The target is a glutaredoxin domain-containing protein from Magnoliopsida.

Target sequence: MADRLAKLSAEKAVVIFTMSQCSMSHTVASLFSDLGVCAAVHELDKDPWGRDMERELARRLGRSPPVPAVFIGGKLIGSTDRVMSLHLSGKLVPMLKGAGAMWL

Starting antibody Fv, with heavy and light chains each numbered sequentially: VH: QVQLVQSGAEVKKPGASVKVSCKASGYTFTNYYMHWVRQAPGQGLEWIGYIFPLLGITYYNQKFKNRVTMTRDTSTSTAYMELSRLRSEDTAVYYCARQIPEPSEGDEETIIWGQGTTLTVSS VL: DIQMTQSPSSLSASVGDRVTITCKASQSDSDDDDNDLNWYQQKPGKAPKLLIYAASYLQSGVPSRFSGSGSGTDFTLTISPVQAEDFATYYCQQIMDLPLTFGAGTKLELK

Folding the sequences together gives this model.
Amino acid sequence: MADRLAKLSAEKAVVIFTMSQCSMSHTVASLFSDLGVCAAVHELDKDPWGRDMERELARRLGRSPPVPAVFIGGKLIGSTDRVMSLHLSGKLVPMLKGAGAMWL
Amino acid sequence: QVQLVQSGAEVKKPGASVKVSCKASGYTFTNYYMHWVRQAPGQGLEWIGYIFPLLGITYYNQKFKNRVTMTRDTSTSTAYMELSRLRSEDTAVYYCARQIPEPSEGDEETIIWGQGTTLTVSS
Amino acid sequence: DIQMTQSPSSLSASVGDRVTITCKASQSDSDDDDNDLNWYQQKPGKAPKLLIYAASYLQSGVPSRFSGSGSGTDFTLTISPVQAEDFATYYCQQIMDLPLTFGAGTKLELK
Repeated sequence: MADRLAKLSAEKAVVIFTMSQCSMSHTVASLFSDLGVCAAVHELDKDPWGRDMERELARRLGRSPPVPAVFIGGKLIGSTDRVMSLHLSGKLVPMLKGAGAMWL
Repeated sequence: QVQLVQSGAEVKKPGASVKVSCKASGYTFTNYYMHWVRQAPGQGLEWIGYIFPLLGITYYNQKFKNRVTMTRDTSTSTAYMELSRLRSEDTAVYYCARQIPEPSEGDEETIIWGQGTTLTVSS
Repeated sequence: DIQMTQSPSSLSASVGDRVTITCKASQSDSDDDDNDLNWYQQKPGKAPKLLIYAASYLQSGVPSRFSGSGSGTDFTLTISPVQAEDFATYYCQQIMDLPLTFGAGTKLELK
């Protein structure tokens, strides 16, 4: 369980865990796309281990539901509000560059 | 040059709603955060929330979450803030403010303010 | 939520003085000693004007007698020397985390 979450979360520079019905995950992915970053999106409700991964993400974030859950450079950043806070304050782009995600 | 021009002063009764507009010019409206901030007479600045016009993403200060709605019209480069169920303590000057999401090294103005819209809520 | 404690609430000075205003954040962002703090000047009947962004960077067109310092939780605006046009109210604002918050303001008055 923890091994699968760790492997998927490190798959690309930006990884988003979501549910198939979550419109906010599309919106967050669109932010990254506008910045020139292609995020990997994993729908937990379509994964055989998705309930176990959802429980682990909820434990780490201290919230339920834990989606969208965003990883940058293999690090759990948080959900929509945290991503937007980082973007607004000018911290998101440097973090993406540090993870090797930004187009040059 | 960048300008934010707000709608005119409003006088409302308690329980009514108000919708303030903020028309932007001189920059790409969709790429910059639009904040709303208010200032009651003789008081400090209070942040209400933001909209990111490209995506329509909003965040509201919890104090206002059930009474405020922020929208935009990208075809007219105009942001709107609607405050409902007005009370006398909502009497304030309401400002829009544009923010660059990532300040550049070119010394660009990172935040530009509208002129303010006075709202008076009284019986 | 990050609360900003600004001091003093008011302060008197003469032209030529050195003035220091402080803001203290109740907490900082957990991942960084961040300096995402703005300083504004506001004169009666006018919108605020940005002086300092990112704690220490002077906004274009702002005189160099304004300076900012600090990171994490403790931030300072310094005006030296104070000029006649500097008598106004000053606000800090943190943009480190949502909701964004302002200090309560410092009124700088002519002695």

All structures and outcomes here are computed rather than measured, and real binding may differ.

Light Asp97, in CDR-L3, only grazes target Arg82 and Ser85. What happens when p.Asp97Asn removes its charge?

Prediction: The mutant ranks better than the start and becomes the reference, the design to beat. Asn97 grazes the same residues, so local contacts do not explain the gain. Elsewhere, heavy Glu102 gains hydrogen bonds to the backbone of target Leu92 and Val93, while heavy His35 eases off target Leu88.

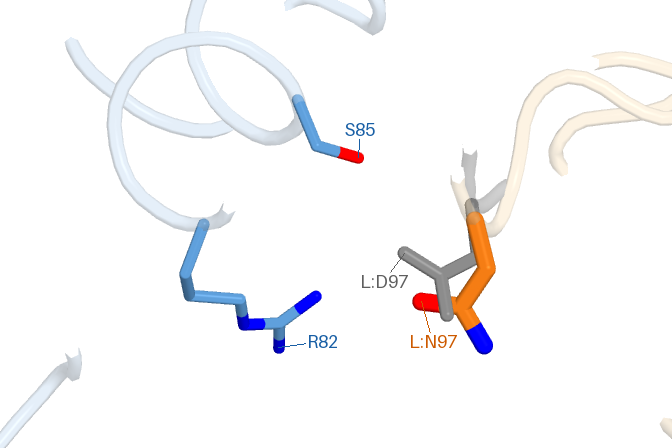
Light p.Asp97Asn beside target Arg82 and Ser85, with the old side chain gray, the new one orange and target residues blue. Throughout, dashed lines are the polar contacts of just the one model drawn; the description keeps to bonds found in a majority of the models.

Heavy Tyr33 lies against target Met84, His87 and Leu88, hydrogen bonding to His87 and the Met84 backbone. Heavy His35 brushes target Leu88, and heavy Leu55 rests on target Thr27 and Leu31. How do p.Tyr33His, p.His35Val and p.Leu55Phe fare together?

Prediction: They rank far worse, with no reliable bound structure, and are dropped. The shorter histidine may fail to reach the tyrosine's partners, though any of the swaps could contribute.

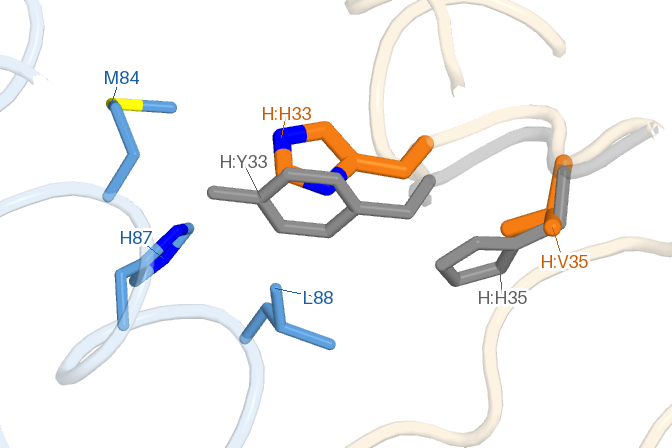
Heavy p.Tyr33His and p.His35Val overlaid on the reference pose, with target Met84, His87 and Leu88.

In CDR-L3, light Met96 makes a backbone hydrogen bond to target Ser85, which light Leu98 also touches. What follows from p.Met96Ile with p.Leu98Ser?

Prediction: Affinity is expected to fall sharply, and the reference stays. The mutant cannot be placed with confidence. Branching close to the backbone at 96 might distort the loop, and serine at 98 offers less packing surface.

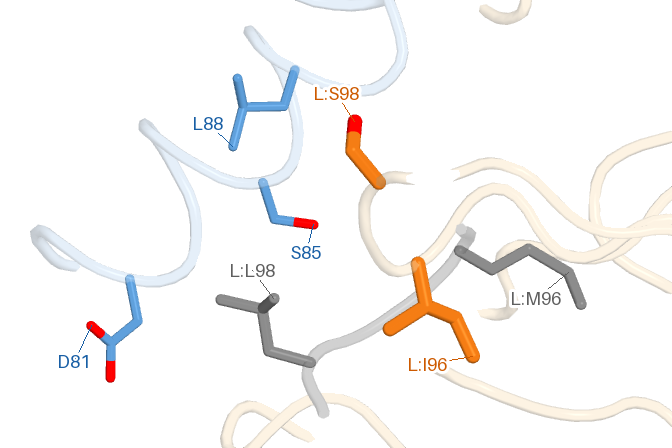
Light p.Met96Ile and p.Leu98Ser near target Asp81, Ser85 and Leu88.

Heavy Tyr33, Tyr50 and Phe52 together cover target Met84, His87 and Leu88. What if they undergo p.Tyr33Arg, p.Tyr50Arg and p.Phe52Leu?

Prediction: This mutant ranks far below the reference and has no dependable pose. Trading aromatic rings for two positive charges and a smaller side chain probably suits this largely nonpolar patch poorly.

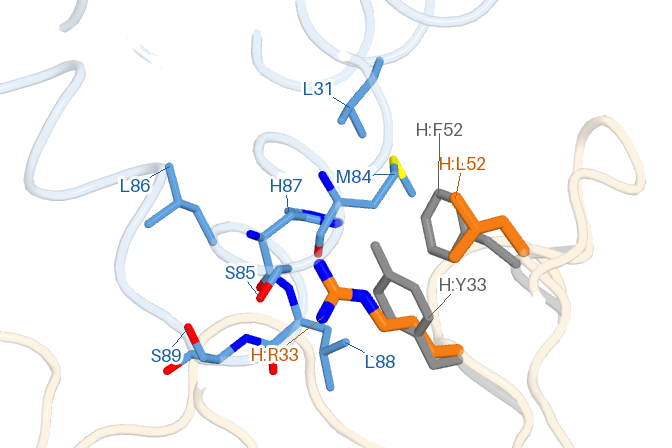
Heavy p.Tyr33Arg and p.Phe52Leu overlaid on the reference pose, with target Leu31, Met84, His87 and Leu88.

Light Leu100, in CDR-L3, only just reaches target Leu88. What does p.Leu100Tyr do alone?

Prediction: The mutant is predicted to bind far more weakly and is set aside. Its placement is too uncertain to read contacts from, but the larger ring may be hard to accommodate with the surrounding loops as they stand.

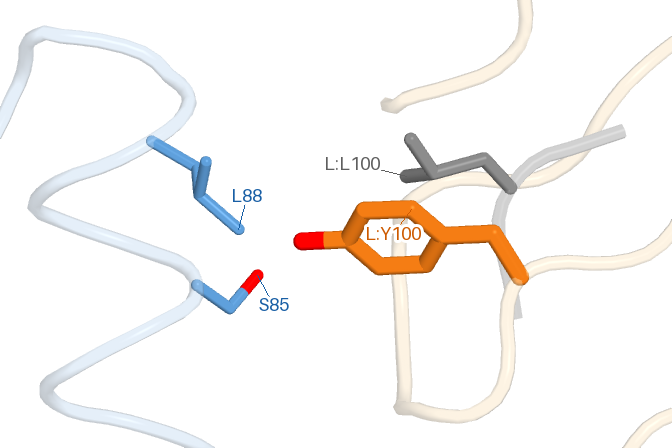
Light p.Leu100Tyr beside target Ser85 and Leu88.

Heavy Glu102, in CDR-H3, touches target His87, Gly90 and Val93 and bonds to the backbone of Leu92 and Val93. Light Ser30 has no lasting contact, and light Leu100 grazes target Leu88. What about heavy p.Glu102Gly with light p.Ser30Tyr and p.Leu100Tyr?

Prediction: The combination ranks better and becomes the reference. Heavy Gly102 forms a backbone-to-backbone hydrogen bond with target Leu88, light Tyr100 packs against that leucine, and light Tyr30 lies on target Arg82. Heavy Gln99 and Pro101 lose their bonds to the target backbone, and light Leu98 loses its packing with target Ser85. Flexible glycine may let CDR-H3 resettle and make room for Tyr100. No swap can take sole credit, but the effect of that tyrosine evidently depends on its company.

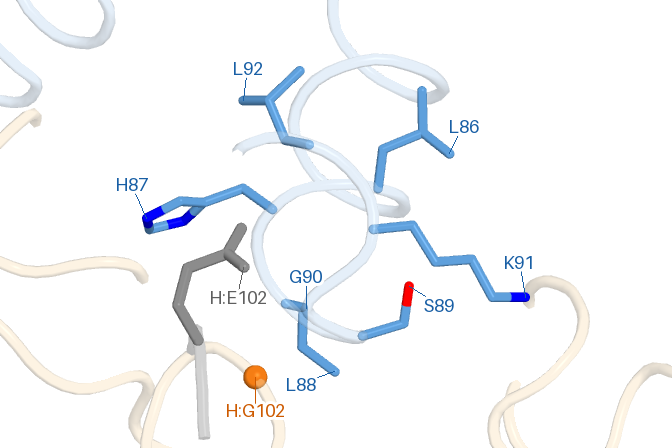
Heavy p.Glu102Gly alongside target Leu86 through Leu92.

Heavy Phe52 sits on target Met84 and His87, heavy Pro103 meets target Gly90, and light Asp33 has no regular partner. How does the design respond to heavy p.Phe52Tyr and p.Pro103Ser plus light p.Asp33Gly?

Prediction: These swaps are expected to reduce affinity and are not kept. Heavy Tyr52 retains the ring's contacts, but heavy Ser103 only skims target Gly90, and light Gly33 hardly reaches target Lys91. Removing a proline and adding a glycine may loosen the loops.

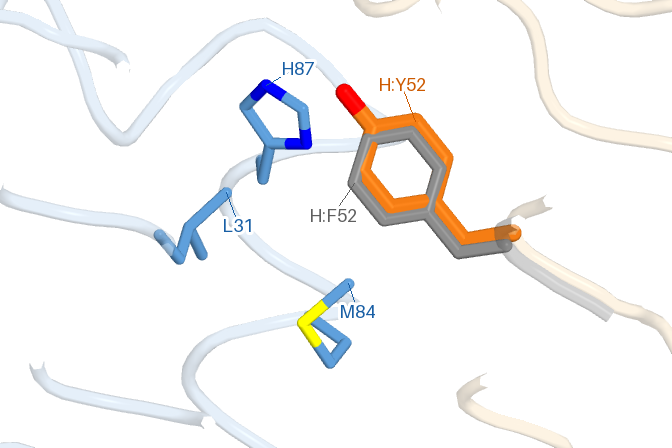
Heavy p.Phe52Tyr with target Leu31, Met84 and His87.

Heavy Tyr50 presses on target Leu88, heavy Ile100 brushes it, and light Asp34 forms a salt bridge with target Lys91. Where do heavy p.Tyr50Arg and p.Ile100Leu with light p.Asp34Ser rank?

Prediction: Far worse, so the reference holds. No trustworthy complex emerges. Plausible costs are a charge beside the target's leucine and the loss of an acidic partner for its lysine.

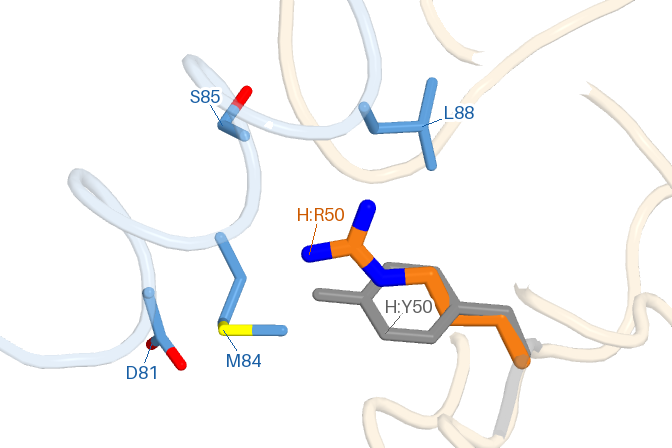
Heavy p.Tyr50Arg overlaid on the reference pose, with target Asp81, Met84, Ser85 and Leu88.

Heavy Leu54, in CDR-H2, lies against target Asp34, while heavy Thr110, in CDR-H3, makes no consistent contact. What comes of p.Leu54Lys and p.Thr110Tyr?

Prediction: Tighter binding is predicted, and both swaps enter the reference. Lys54 forms a salt bridge with target Asp34, and Tyr110 lightly touches target Leu88. Giving the acid an oppositely charged neighbor in place of a nonpolar one is the likelier explanation, although neither swap is tested alone.

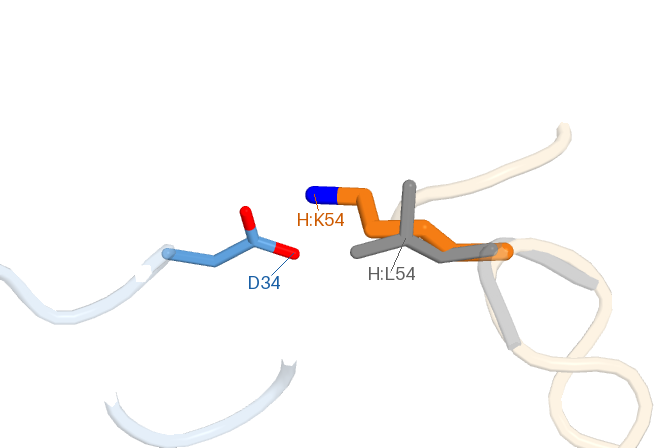
Heavy p.Leu54Lys beside target Asp34.

Heavy Tyr33 still holds target Met84, His87 and Leu88, while heavy Pro103 now just skims target Ser89 and Gly90. What is the effect of p.Tyr33Arg with p.Pro103Ser?

Prediction: The pair ranks far worse and is discarded, its binding geometry unresolved. Arginine can donate hydrogen bonds, but probably cannot reproduce the fit of a rigid ring tipped with a hydroxyl. Losing the proline may add to the cost.

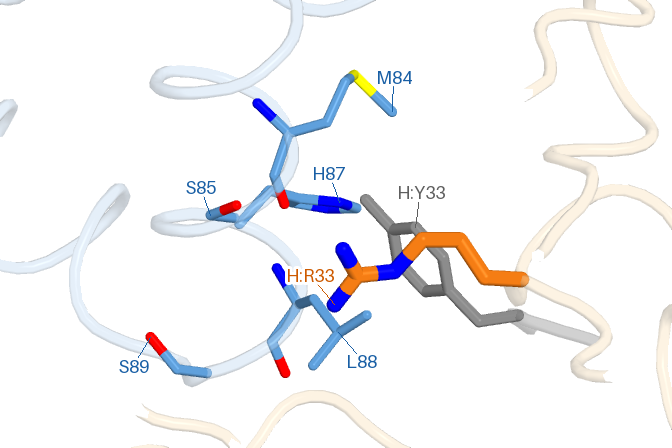
Heavy p.Tyr33Arg overlaid on the reference pose, with target Met84, His87 and Leu88.

Heavy Phe52 contacts target Met84 and His87, heavy Leu55 contacts target Thr27 and Leu31, and heavy Pro101 leans on target His87. What do p.Phe52Leu, p.Leu55Ser and p.Pro101Asp bring?

Prediction: Much weaker binding is expected, and the reference is unchanged. Without a credible pose the cause is uncertain, but all three swaps shrink or remove nonpolar surface that meets the target's helices.

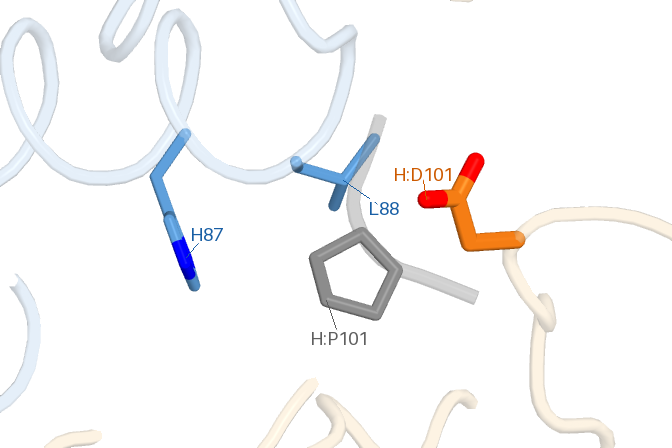
Heavy p.Pro101Asp overlaid on the reference pose, with target His87 and Leu88.

Heavy Leu55 rests on target Thr27 and Leu31, heavy Ile100 grazes target Leu88, and light Asn97 now lacks a stable contact. How do heavy p.Leu55Tyr and p.Ile100Pro fare with light p.Asn97Asp?

Prediction: They are expected to enhance affinity, and all are carried forward. Heavy Tyr55 keeps the leucine's contacts, adds target Ser30 and hydrogen bonds to target Asp34. Heavy Pro100 still only grazes the target, and light 97, back to its starting aspartate, stays unengaged. The tyrosine's reach and hydroxyl may explain the gain, though proline could also help by stiffening CDR-H3.

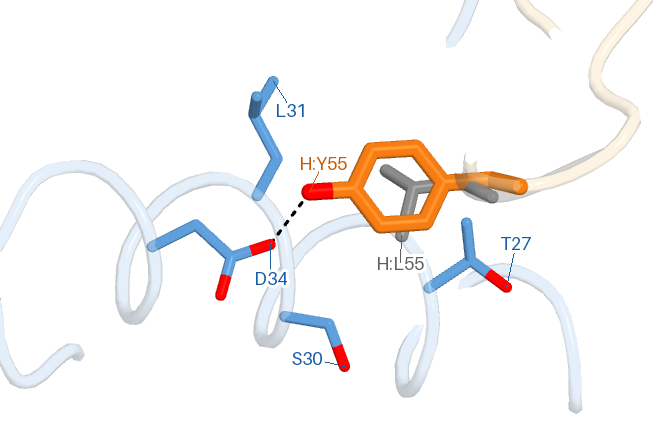
Heavy p.Leu55Tyr with target Thr27, Ser30, Leu31 and Asp34.

Heavy Tyr50 and Gln99 both sit against target Leu88. What happens with p.Tyr50Asn and p.Gln99Ser?

Prediction: The mutant ranks far worse than the reference and finds no convincing position on the target. Two shorter polar side chains would probably leave the leucine poorly enclosed.

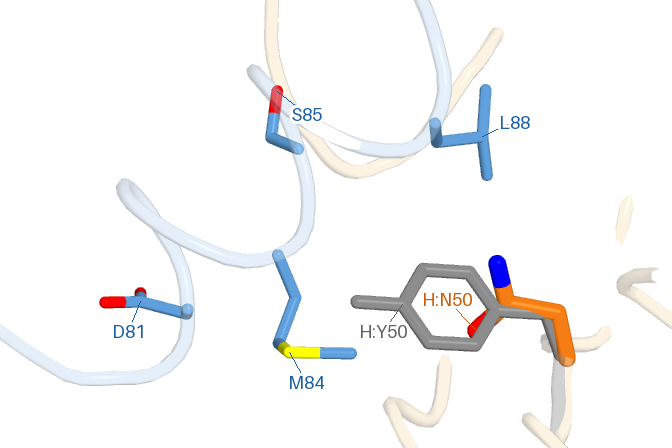
Heavy p.Tyr50Asn overlaid on the reference pose, with target Asp81, Met84, Ser85 and Leu88.

Target Leu88 is touched by heavy Tyr33, bonded through its backbone to heavy Gly102 and brushed by heavy Tyr110. What results from p.Tyr33Arg, p.Gly102Arg and p.Tyr110Ser?

Prediction: A large loss of affinity is predicted, and none is kept. The modelled complex is unreliable. Removal of the Tyr33 ring and its hydrogen bonds is again a suspect, though the other swaps may share the blame.

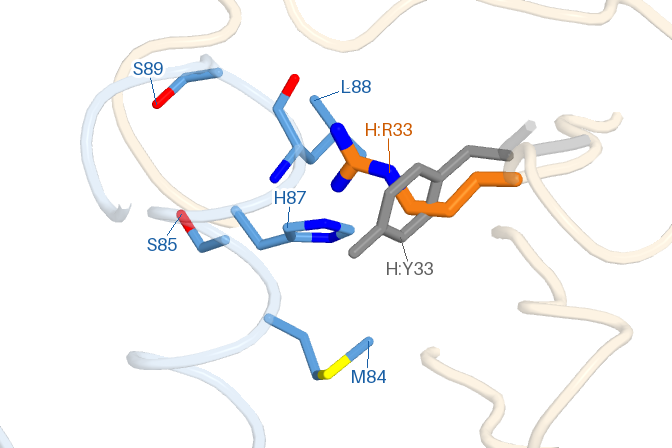
Heavy p.Tyr33Arg overlaid on the reference pose, near target Met84, Ser85, His87, Leu88 and Ser89.

Heavy Tyr33 engages target Met84, His87 and Leu88, heavy Ile57 touches target Met24, Thr27 and Met84, and light Asp36 pairs with target Lys91. What about heavy p.Tyr33Arg and p.Ile57Met with light p.Asp36Ser?

Prediction: This mutant ranks far below the reference, and its contacts cannot be assigned with confidence. It likely suffers from giving up both an aromatic anchor and a salt bridge.

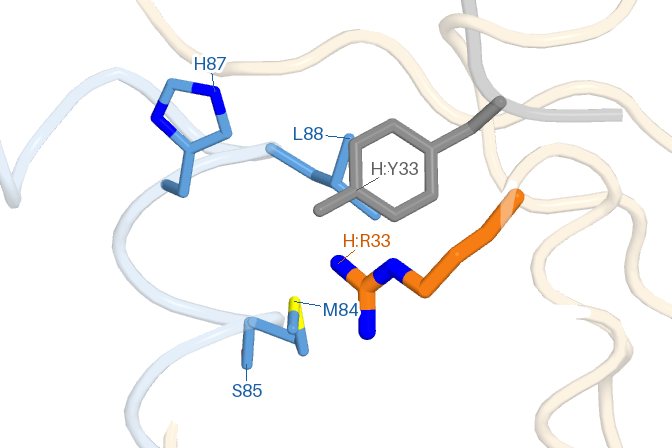
Heavy p.Tyr33Arg with target Met84, Ser85, His87 and Leu88.

Heavy Gly102 shares a backbone hydrogen bond with target Leu88. What does p.Gly102Arg do by itself?

Prediction: It is predicted to bind more weakly, and glycine stays. Arg102 loses the bond and only skims target Leu88 and Gly90, while heavy Pro101 regains its backbone bond to target Gly90. That bond is also present with glutamate at 102, suggesting that glycine permits a loop shape these longer side chains disfavor.

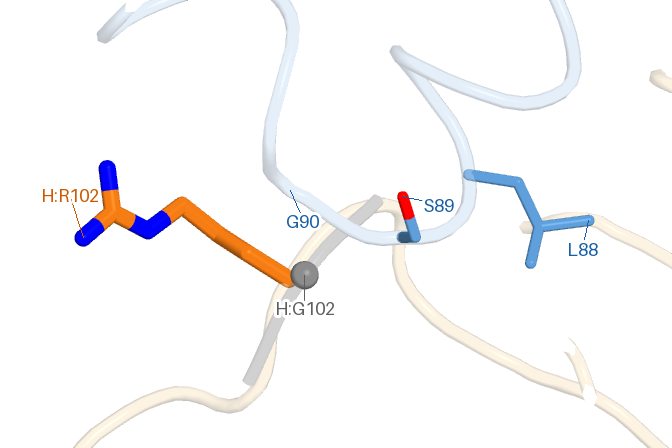
Heavy p.Gly102Arg near target Leu88, Ser89 and Gly90.

The best design overall is the reference established by heavy p.Leu55Tyr and p.Ile100Pro with light p.Asn97Asp. It ranks far better than the start and has a confidently predicted interface. It differs from the start by heavy Lys54, Tyr55, Pro100, Gly102 and Tyr110, and light Tyr30 and Tyr100.

Final sequence: VH: QVQLVQSGAEVKKPGASVKVSCKASGYTFTNYYMHWVRQAPGQGLEWIGYIFPKYGITYYNQKFKNRVTMTRDTSTSTAYMELSRLRSEDTAVYYCARQPPGPSEGDEEYIIWGQGTTLTVSS VL: DIQMTQSPSSLSASVGDRVTITCKASQSDYDDDDNDLNWYQQKPGKAPKLLIYAASYLQSGVPSRFSGSGSGTDFTLTISPVQAEDFATYYCQQIMDLPYTFGAGTKLELK

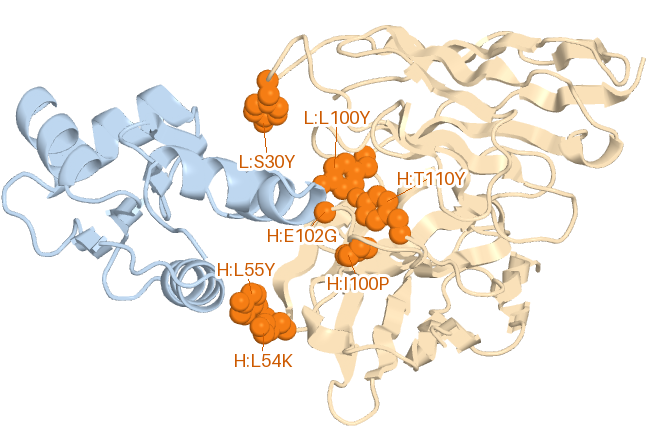
The whole final complex, with the target pale blue, the binder pale orange and side chains that differ from the start as orange spheres.

The predictions favor a binder that surrounds the target's helical Met84, His87 and Leu88 with aromatic rings: heavy Tyr33, which also supplies hydrogen bonds, heavy Tyr50 and heavy Phe52. Heavy Gln99 and Pro101 add packing, and glycine at heavy 102 bonds to the target backbone. Tyrosine at light 100 is favored only in the company of heavy Gly102 and light Tyr30.

Around this core, they favor nonpolar heavy Ile57 and aromatic heavy Tyr55 along target Met24 to Leu31, with heavy Tyr59 and light Leu98 against target Asp81 and light Tyr30 against target Arg82. Charges belong where they have partners: positive heavy Lys54 by target Asp34, and acidic light Asp34 and Asp36 by target Lys91.

The changes to avoid, judging mostly from combined swaps, are arginine or smaller side chains in place of the core rings, serine in place of light Leu98 or those aspartates, and a long side chain at heavy 102.